User: The target is a winged helix DNA-binding domain-containing protein from Porphyromonas.

Target sequence: MLEPLNPLFMSELRLAIMSILIAVEEADFLYIKEQTGATAGNISVQLDKLSSAGYIEIEKGFSGKRTRTTCRVTEEGSRAFQAHFEVLKTYFDTGSK

Starting antibody Fv, numbered sequentially along each chain: VH: QVQLQESGAEVMKPGASVKISCKATGYTLTDYVMEWMKQRPGGGLEYIGEIDPSNGDTYYNEKFKGKATFTADTSSNTAYMQLSSLTSEDSAVYYCARRDIFGTYWGQGTTLTVSS VL: DIELTQSPATLSVTPGDSVSLSCRASQSIGDDLHWYQQKSHEPPRLLIKYADTLESGIPSRFSGSGSGTDFTLSINSVETEDFGMYFCGQSYSMPWTFGGGTKLEIK

Predicted complex (target, then binder):
């Protein structure tokens, strides 16, 4: 029986954000916005969800007079992302020999 | 204390335009996205869209493209929504709201009545 | 767009009763579902975020459950201050959408 995929990563934007953060370990909000093309409001909502799940850490600080939001993947987030792909691989294997 | 103060109730004729303001106090407007919602009597909320006041980027729900236009004035710490070509379907309470990971803040609502 | 369908439209109860309000999504949204209370002439107030997490300051008689497409808000022993409108809202994908509401009224 196929295991269910992690619902958090079934959101296209949350998947994209995690992919970015796994690759670079730490990114600020503007980088995530540029790479995903998503609106600022959508990114903010999905970052809140990922943080609530313990998959990322969010730090608000300043770059000059402007606020700067920086995100980094947690060890729990990295493990959850890996587990998600391991389950996904089984979905591709079920239909072959 | 974060507060969002909206402009007062409006009564308008069909075909007119109206501009609703949302003045932010307790924080700098450009630090957070501002969202706008519509609520008709007895109905649920509808998300109109958002503005990022730091650069003017906007998103409009497809239902409201051509109806709503968002702007922001950083010098007055105020966001605006203009509604054009008013019809009776535009009669509603309109809310501005700031949503972030640390909380959600709502304006008190602006009642718009469009009477023929 | 993700459609949220609330039922019943109206729920008439006596204070002290326990009730459940339903919200159904047109597609799976995980637990990205929130519950709001709205009283006359006020903006909505967040009660529960992410299906089951009670917001700070909300009485413990409120609880939420569900995931995927079916969600429930429960009120254990309704108090007179609880009468009003209740909405569900989703944050899974834009545009954000809301249910049509359930009116909780005194019998």
């Amino acid at each position: 029986m196929l295991e269910p995929l992690n619902p958090l990563f079934m959101s296209e934007l949350r998947l994209a954000i995690m992919s970015i953060l796994i690759a670079v370990e730490e990114a600020d909000f503007l980088y995530i916005k540029e790479q995903t093309g998503a609106t600022a409001g959508n990114i903010s909502v999905q970052l809140d969800k990922l943080s609530s799940a313990g998959y990322i850490e969010i730090e608000k600080g300043f770059s000059g007079k402007r606020t700067r939001t920086t995100c980094r993947v947690t060890e729990e987030g990295s493990r959850a992302f890996q587990a998600h792909f391991e389950v996904l691989k089984t979905y591709f294997d079920t239909g072959s020999k | 204390q974060v507060q969002l103060q909206e402009s007062g109730a409006e009564v308008m004729k069909p075909g007119a335009s109206v501009k609703i303001s949302c003045k932010a106090t307790g924080y700098t407007l450009t630090d957070y996205v501002m969202e706008w919602m519509k609520q008709r009597p007895g109905g649920g909320l509808e998300y109109i869209g958002e503005i990022d006041p730091s650069n003017g980027d906007t998103y409009y729900n497809e239902k409201f493209k051509g109806k709503a236009t968002f702007t922001a004035d950083t010098s007055s710490n105020t966001a605006y929504m203009q509604l054009s070509s008013l019809t009776s379907e535009d009669s509603a309470v309109y809310y501005c709201a700031r949503r972030d990971i640390f909380g959600t803040y709502w304006g008190q609502g602006t009642t718009l009545t469009v009477s023929s | 767009d993700i459609e949220l369908t609330q039922s019943p439209a109206t729920l008439s109860v006596t204070p002290g009763d326990s009730v459940s309000l339903s919200c159904r999504a047109s597609q799976s949204i995980g637990d990205d579902l929130h519950w709001y209370q709205q009283k006359s002439h006020e903006p909505p107030r967040l009660l529960i975020k992410y299906a089951d997490t009670l917001e700070s300051g909300i009485p413990s008689r409120f609880s939420g459950s569900g995931s995927g497409t079916d969600f429930t808000l429960s009120i254990n022993s309704v108090e007179t201050e609880d009468f009003g409108m209740y909405f569900c809202g989703q944050s899974y994908s834009m545009p954000w959408t809301f249910g049509g509401g359930t009116k909780l009224e005194i019998k």

Reply: All structures and outcomes here are model predictions, not experimental measurements.

User: The first step is VH S54Q with VL D32N/Y50F. What happens?

Reply: Predicted affinity decreases sharply, and no reliable pose emerges. In the starting design, VL Asp32 forms salt bridges with target Arg14 and Lys49, VL Tyr50 hydrogen-bonds to target Asp48, and VH Ser54 only grazes target Arg66. Losing the charge and the hydroxyl may both matter. The starting design remains the template.

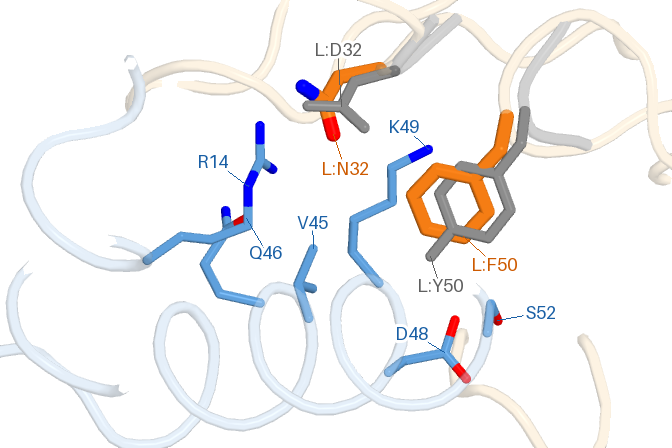
VL D32N/Y50F laid onto the earlier pose near target Arg14, Asp48 and Lys49, with old side chains gray, new ones orange and target residues blue. Dashes in these pictures mark polar contacts in a single prediction; the text goes by what most predictions agree on, which may be fewer bonds.

User: What about VL Y92F?

Reply: It ranks higher and becomes the template. In CDR-L3, Tyr92 hydrogen-bonds to the backbone of target Met10 and Ser11, whereas Phe92 packs against these loop residues. A nonpolar ring seems to suit this patch better. VH Arg99 also gains contact with target Val45.

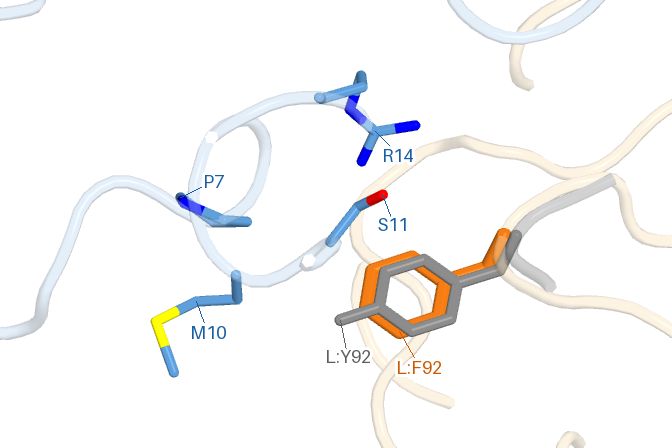
VL Y92F beside target Met10 and Ser11.

User: And VL Y50F alone?

Reply: It scores below the template. The CDR-L2 ring still rests on target Asp48 and Lys49, but loses its hydrogen bonds to them and its contact with target Ser52. VL Asp32 also loses its salt bridge to Lys49. This charged helix appears to need the hydroxyl.

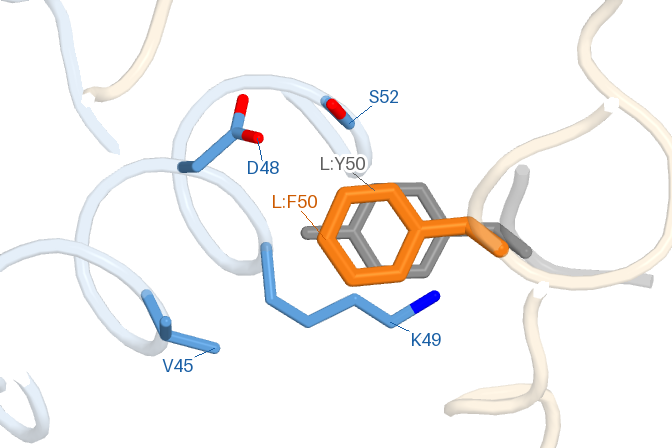
VL Y50F beside target Asp48, Lys49 and Ser52.

User: Next is VH N55D with VL G30Y/E55M.

Reply: The ranking hardly moves, so the template stays. VH Asp55 turns a glancing contact with target Lys33 into a salt bridge, VL Tyr30 packs on target Pro7 and Met10, and VL position 55 makes no lasting contact either way. Losses elsewhere, including a hydrogen bond from VH Tyr32 to target Lys60, may offset the gains.

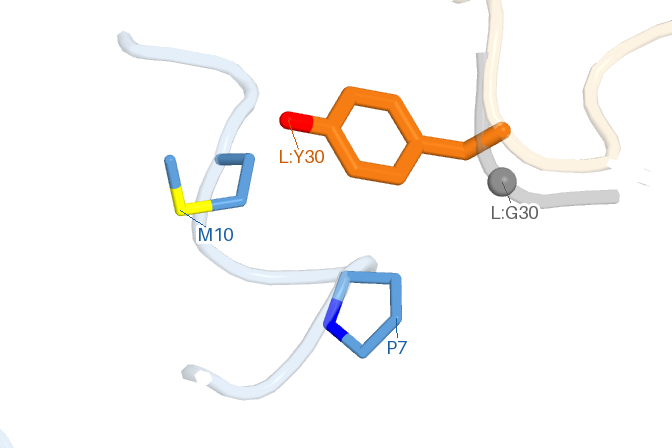
VL G30Y beside target Pro7 and Met10.

User: How does VL F92G fare?

Reply: It is predicted to destabilize the complex severely, leaving no dependable pose. Glycine has no side chain to cover target Met10 and Ser11, and may also loosen the CDR loop.

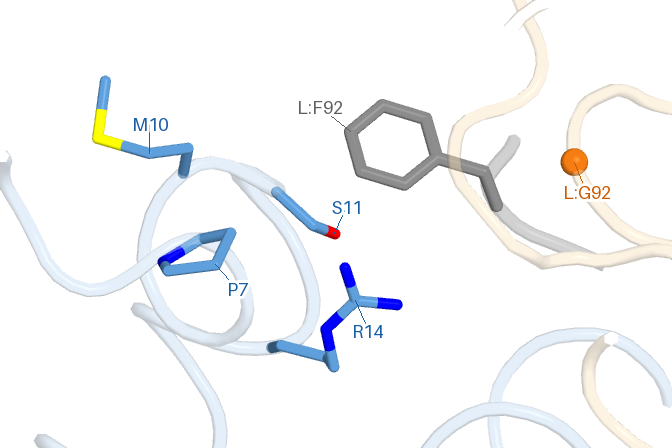
VL F92G with target Pro7, Met10, Ser11 and Arg14.

User: And VL S91I?

Reply: It ranks far lower. Ile91 keeps the backbone hydrogen bond to target Gln46 and adds packing on target Val45, so the contacts do not explain the drop. A larger side chain may crowd this part of CDR-L3.

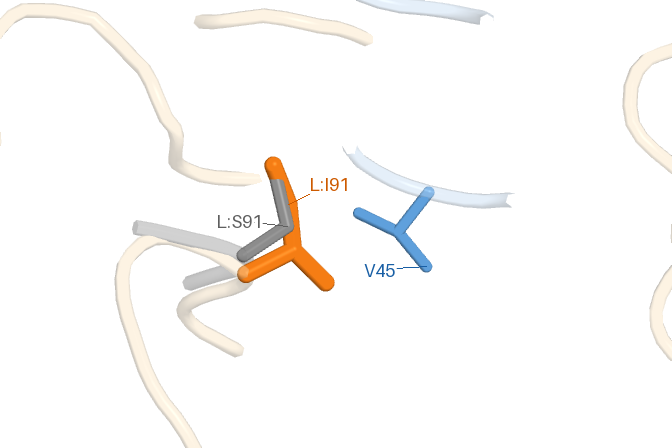
VL S91I beside target Val45.

User: What does VH V33S/N55D/G103N do?

Reply: Predicted affinity increases, making this the template. VH Ser33 only brushes target Ala40 and Gly41, where valine packs. VH Asp55 pairs with target Lys33, and VH position 103 still has no stable contact. Meanwhile, VH Glu50 gains packing on target Thr39, and VH Ile101 on target Leu47 and Asp48. A smaller residue 33 may let its neighbours settle closer, but no replacement can be credited alone.

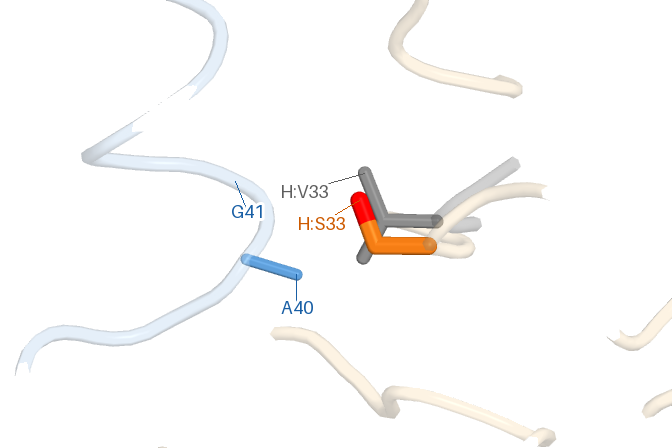
VH V33S beside target Ala40 and Gly41.

User: Now VH S33T with VL E55M/F92Y?

Reply: This scores below the template. VH Thr33 packs on target Ala40 and Gly41, while VH Glu50 loses its packing on target Thr39. VL Tyr92 trades phenylalanine's packing for a hydrogen bond to the target Met10 backbone, and VL Met55 makes no lasting contact. The result fits the earlier preference for phenylalanine without isolating it.

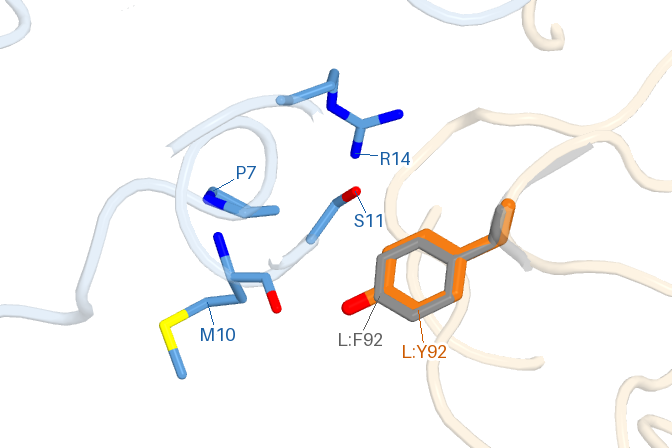
VL F92Y beside target Met10 and Ser11.

User: What about VH D55Y/F102R with VL F92N?

Reply: Predicted affinity decreases steeply. VH Tyr55 gives up the salt bridge to target Lys33 and rests on target Leu30. VH Arg102 only grazes target Ile58, which phenylalanine packs against, and VL Asn92 loses the packing on target Met10 and Ser11. Polar side chains probably substitute poorly for these rings.

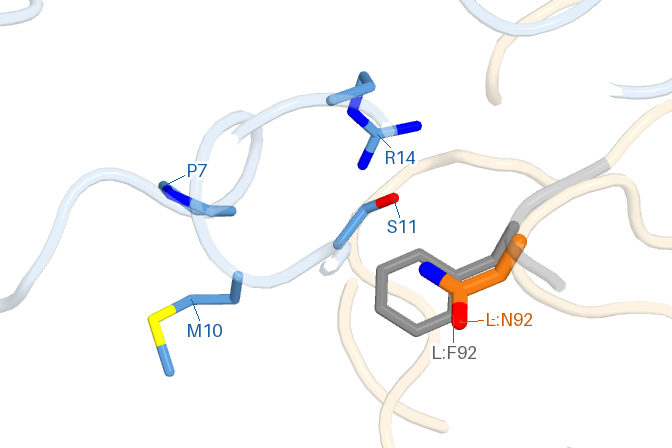
VL F92N with target Met10, Ser11 and Arg14.

User: And VH D52E/R99I/I101V?

Reply: The variant ranks lower. VH Glu52 keeps aspartate's charge but not its salt bridge to target Lys33, and VH Asp55 loses that pairing too, suggesting that side-chain length matters. In CDR-H3, Ile99 only skims target Ser44 and Val45, where arginine packs, while Val101 retains isoleucine's contacts.

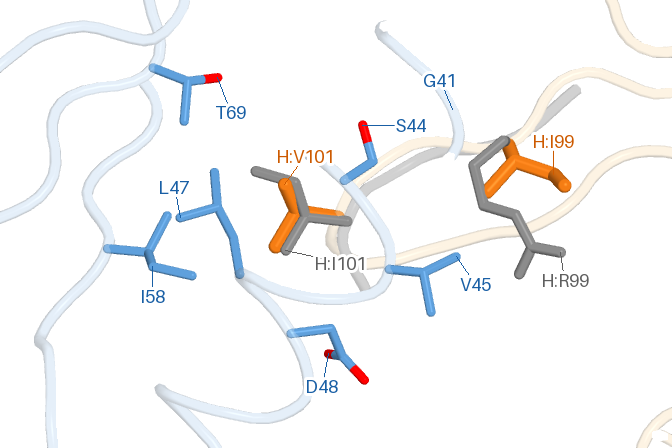
VH R99I/I101V near target Ser44, Val45, Leu47, Asp48 and Ile58.

User: How about VL G30Y by itself?

Reply: It scores level with the template and is not kept. Glycine hardly reaches target Pro7, whereas tyrosine packs on Pro7 and Met10. This extra contact from CDR-L1 brings no evident benefit.

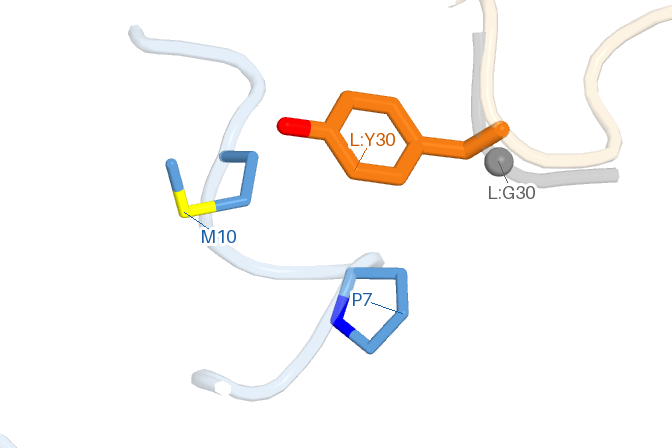
VL G30Y next to target Pro7 and Met10.

User: Next, VH D31S/E35Q with VL D31G.

Reply: These are predicted to destabilize the complex greatly, and the pose becomes uncertain. In the template, VH Asp31 packs on target Thr67, VH Glu35 lies near target Gly41, and VL Asp31 pairs with target Lys49. Each replacement removes a negative charge, which plausibly hurts against a surface bearing lysines and arginines.

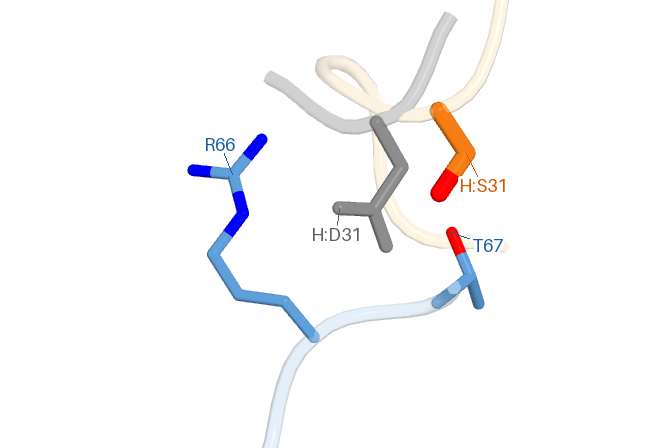
VH D31S laid onto the earlier pose near target Arg66 and Thr67.

User: What of VH D31N/S54I with VL S91R?

Reply: It scores far below the template. VH Asn31 adds a hydrogen bond to target Thr67, VH Ile54 packs on target Arg66, and VL Arg91 reaches target Val45 while still bonding to Gln46. However, VL Phe92 loses target Met10, and VH Glu50 its packing on target Thr39. Crowding at VL position 91 would fit both this and S91I.

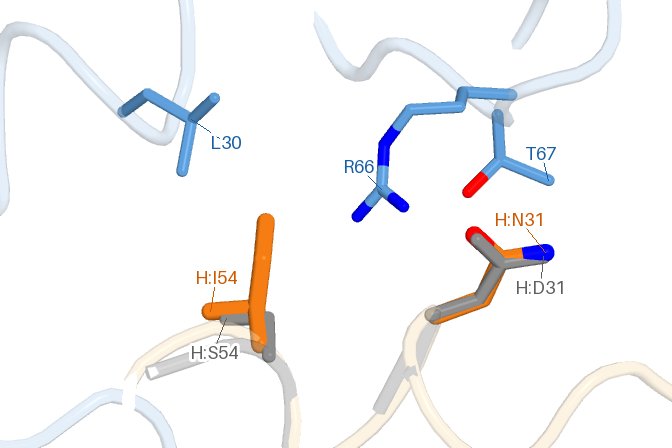
VH D31N/S54I near target Arg66 and Thr67.

User: And VL D32W?

Reply: A large decrease in affinity is predicted, with no trustworthy pose. Tryptophan is bulky and cannot replace aspartate's salt bridges to target Arg14 and Lys49. Together with the first step, this suggests that the position needs its charge.

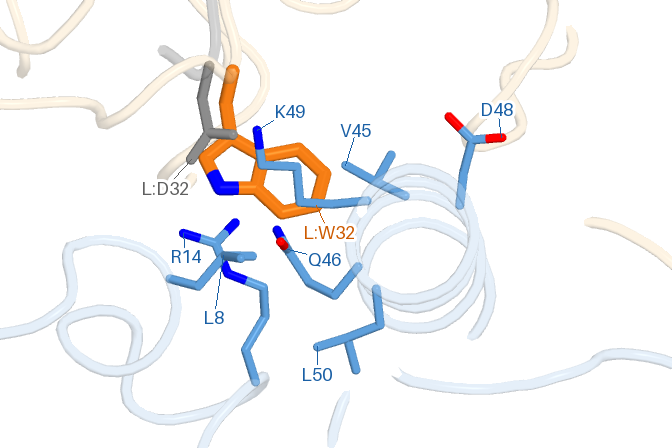
VL D32W laid onto the earlier pose near target Arg14 and Lys49.

User: What happens with VH T30N/D100Y and VL W96F?

Reply: The design ranks much lower. VH Asp100 forms a salt bridge with target Lys60, while Tyr100 finds no stable partner. VH position 30 still grazes target Arg66, and VL Phe96 packs on target Asn42 and Val45 as tryptophan does. The lost charge pair is a likely contributor, though it is not tested alone.

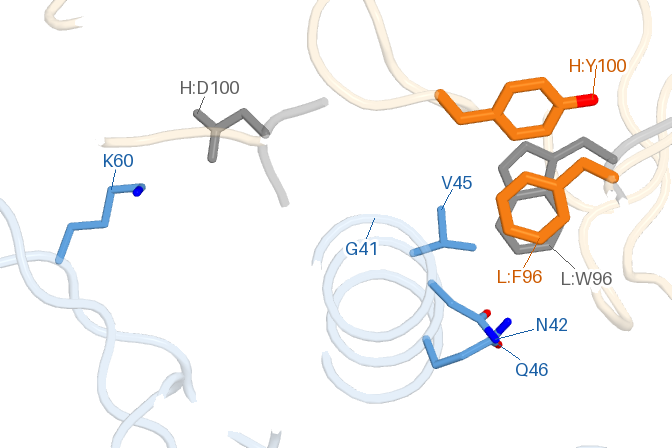
VH D100Y and VL W96F with target Asn42, Val45 and Lys60.

User: Now VH T104L with VL G30Y/T53K.

Reply: This combination is predicted to stabilize the complex and becomes the template. VL Tyr30 covers target Pro7 and Met10, VL Lys53 just reaches target Ser52, and VH position 104 has no lasting contact before or after. VH Phe102 shifts from target Ile58 to Val45 and Asp48, while VH Ile101 leaves target Ser44 and Leu47. Since G30Y alone is neutral, the gain seems to need at least one of the others, perhaps through reshaping CDR-H3.

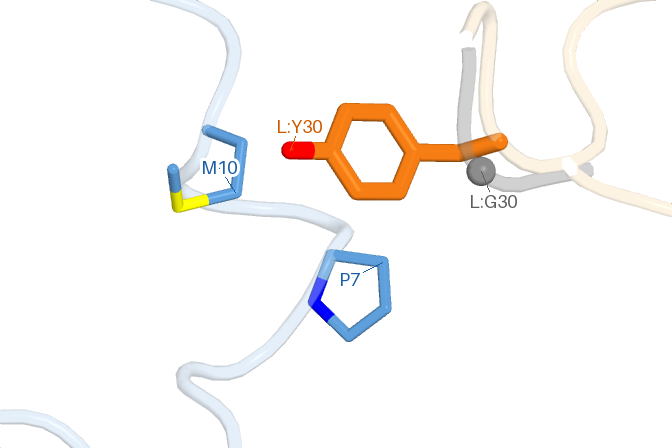
VL G30Y against target Pro7 and Met10.

User: What does VH S33T with VL E55M/F92Y do on this template?

Reply: Predicted affinity decreases again. VH Thr33 only brushes target Ala40 and Gly41, as serine does, VL Met55 has no stable partner, and VL Tyr92 exchanges packing on target Met10 for a hydrogen bond to its backbone. VH Ile101 and Phe102 return to their earlier contacts, which may contribute.

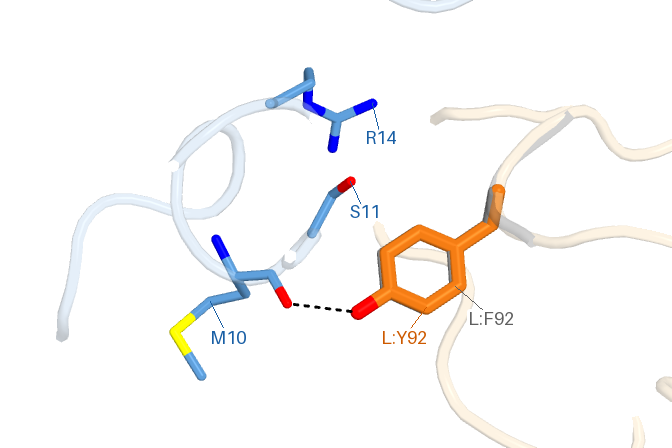
VL F92Y with target Met10, Ser11 and Arg14.

User: And VH D31T/Y59Q with VL Y50R?

Reply: It ranks far lower, and the antibody adopts a different pose. VH position 31 leaves target Thr67, and VH position 59 loses target Thr39. VL Arg50 abandons tyrosine's site on target Asp48, Lys49 and Ser52, landing on target Gly37 near the like charge of Lys33. Losing these aromatic contacts may unseat the original pose.

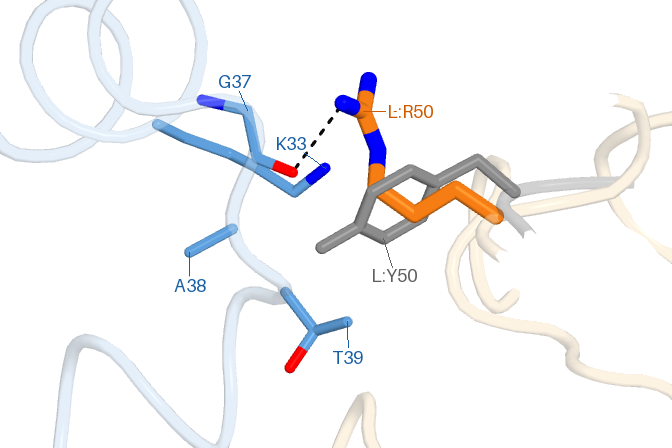
VL Y50R with the old binder laid onto the new pose, near target Lys33 and Gly37.

User: Which design is best overall, and what does this target want?

Reply: The best carries VH V33S/N55D/G103N/T104L and VL G30Y/T53K/Y92F. It ranks far higher than the start, with a confidently predicted interface.

Final sequence: VH: QVQLQESGAEVMKPGASVKISCKATGYTLTDYSMEWMKQRPGGGLEYIGEIDPSDGDTYYNEKFKGKATFTADTSSNTAYMQLSSLTSEDSAVYYCARRDIFNLYWGQGTTLTVSS VL: DIELTQSPATLSVTPGDSVSLSCRASQSIYDDLHWYQQKSHEPPRLLIKYADKLESGIPSRFSGSGSGTDFTLSINSVETEDFGMYFCGQSFSMPWTFGGGTKLEIK

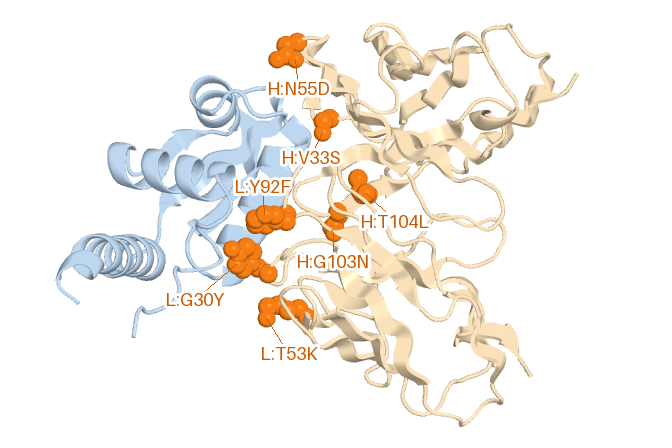
The final complex, with the target pale blue, the binder pale orange and side chains that differ from the start as orange spheres.

The predictions favor aspartates facing the target's basic residues: VL Asp32 at Arg14 and Lys49, VL Asp31 at Lys49, VH Asp52, Asp55 and Asp57 at Lys33, and VH Asp100 at Lys60. They favor tyrosine at VL 50, bonding to target Asp48, and phenylalanine at VL 92, covering target Met10 and Ser11. Small serine suits VL 91 and possibly VH 33. VH Arg99, Ile101 and Phe102 and VL Trp96 supply packing around target Val45 and Asp48.

The evidence is clearest at VL 32, 50, 91 and 92, each changed alone. There, the predictions argue against replacing the aspartate, removing the hydroxyl, enlarging the serine or losing the ring, respectively. Added contacts are not enough by themselves to raise predicted affinity.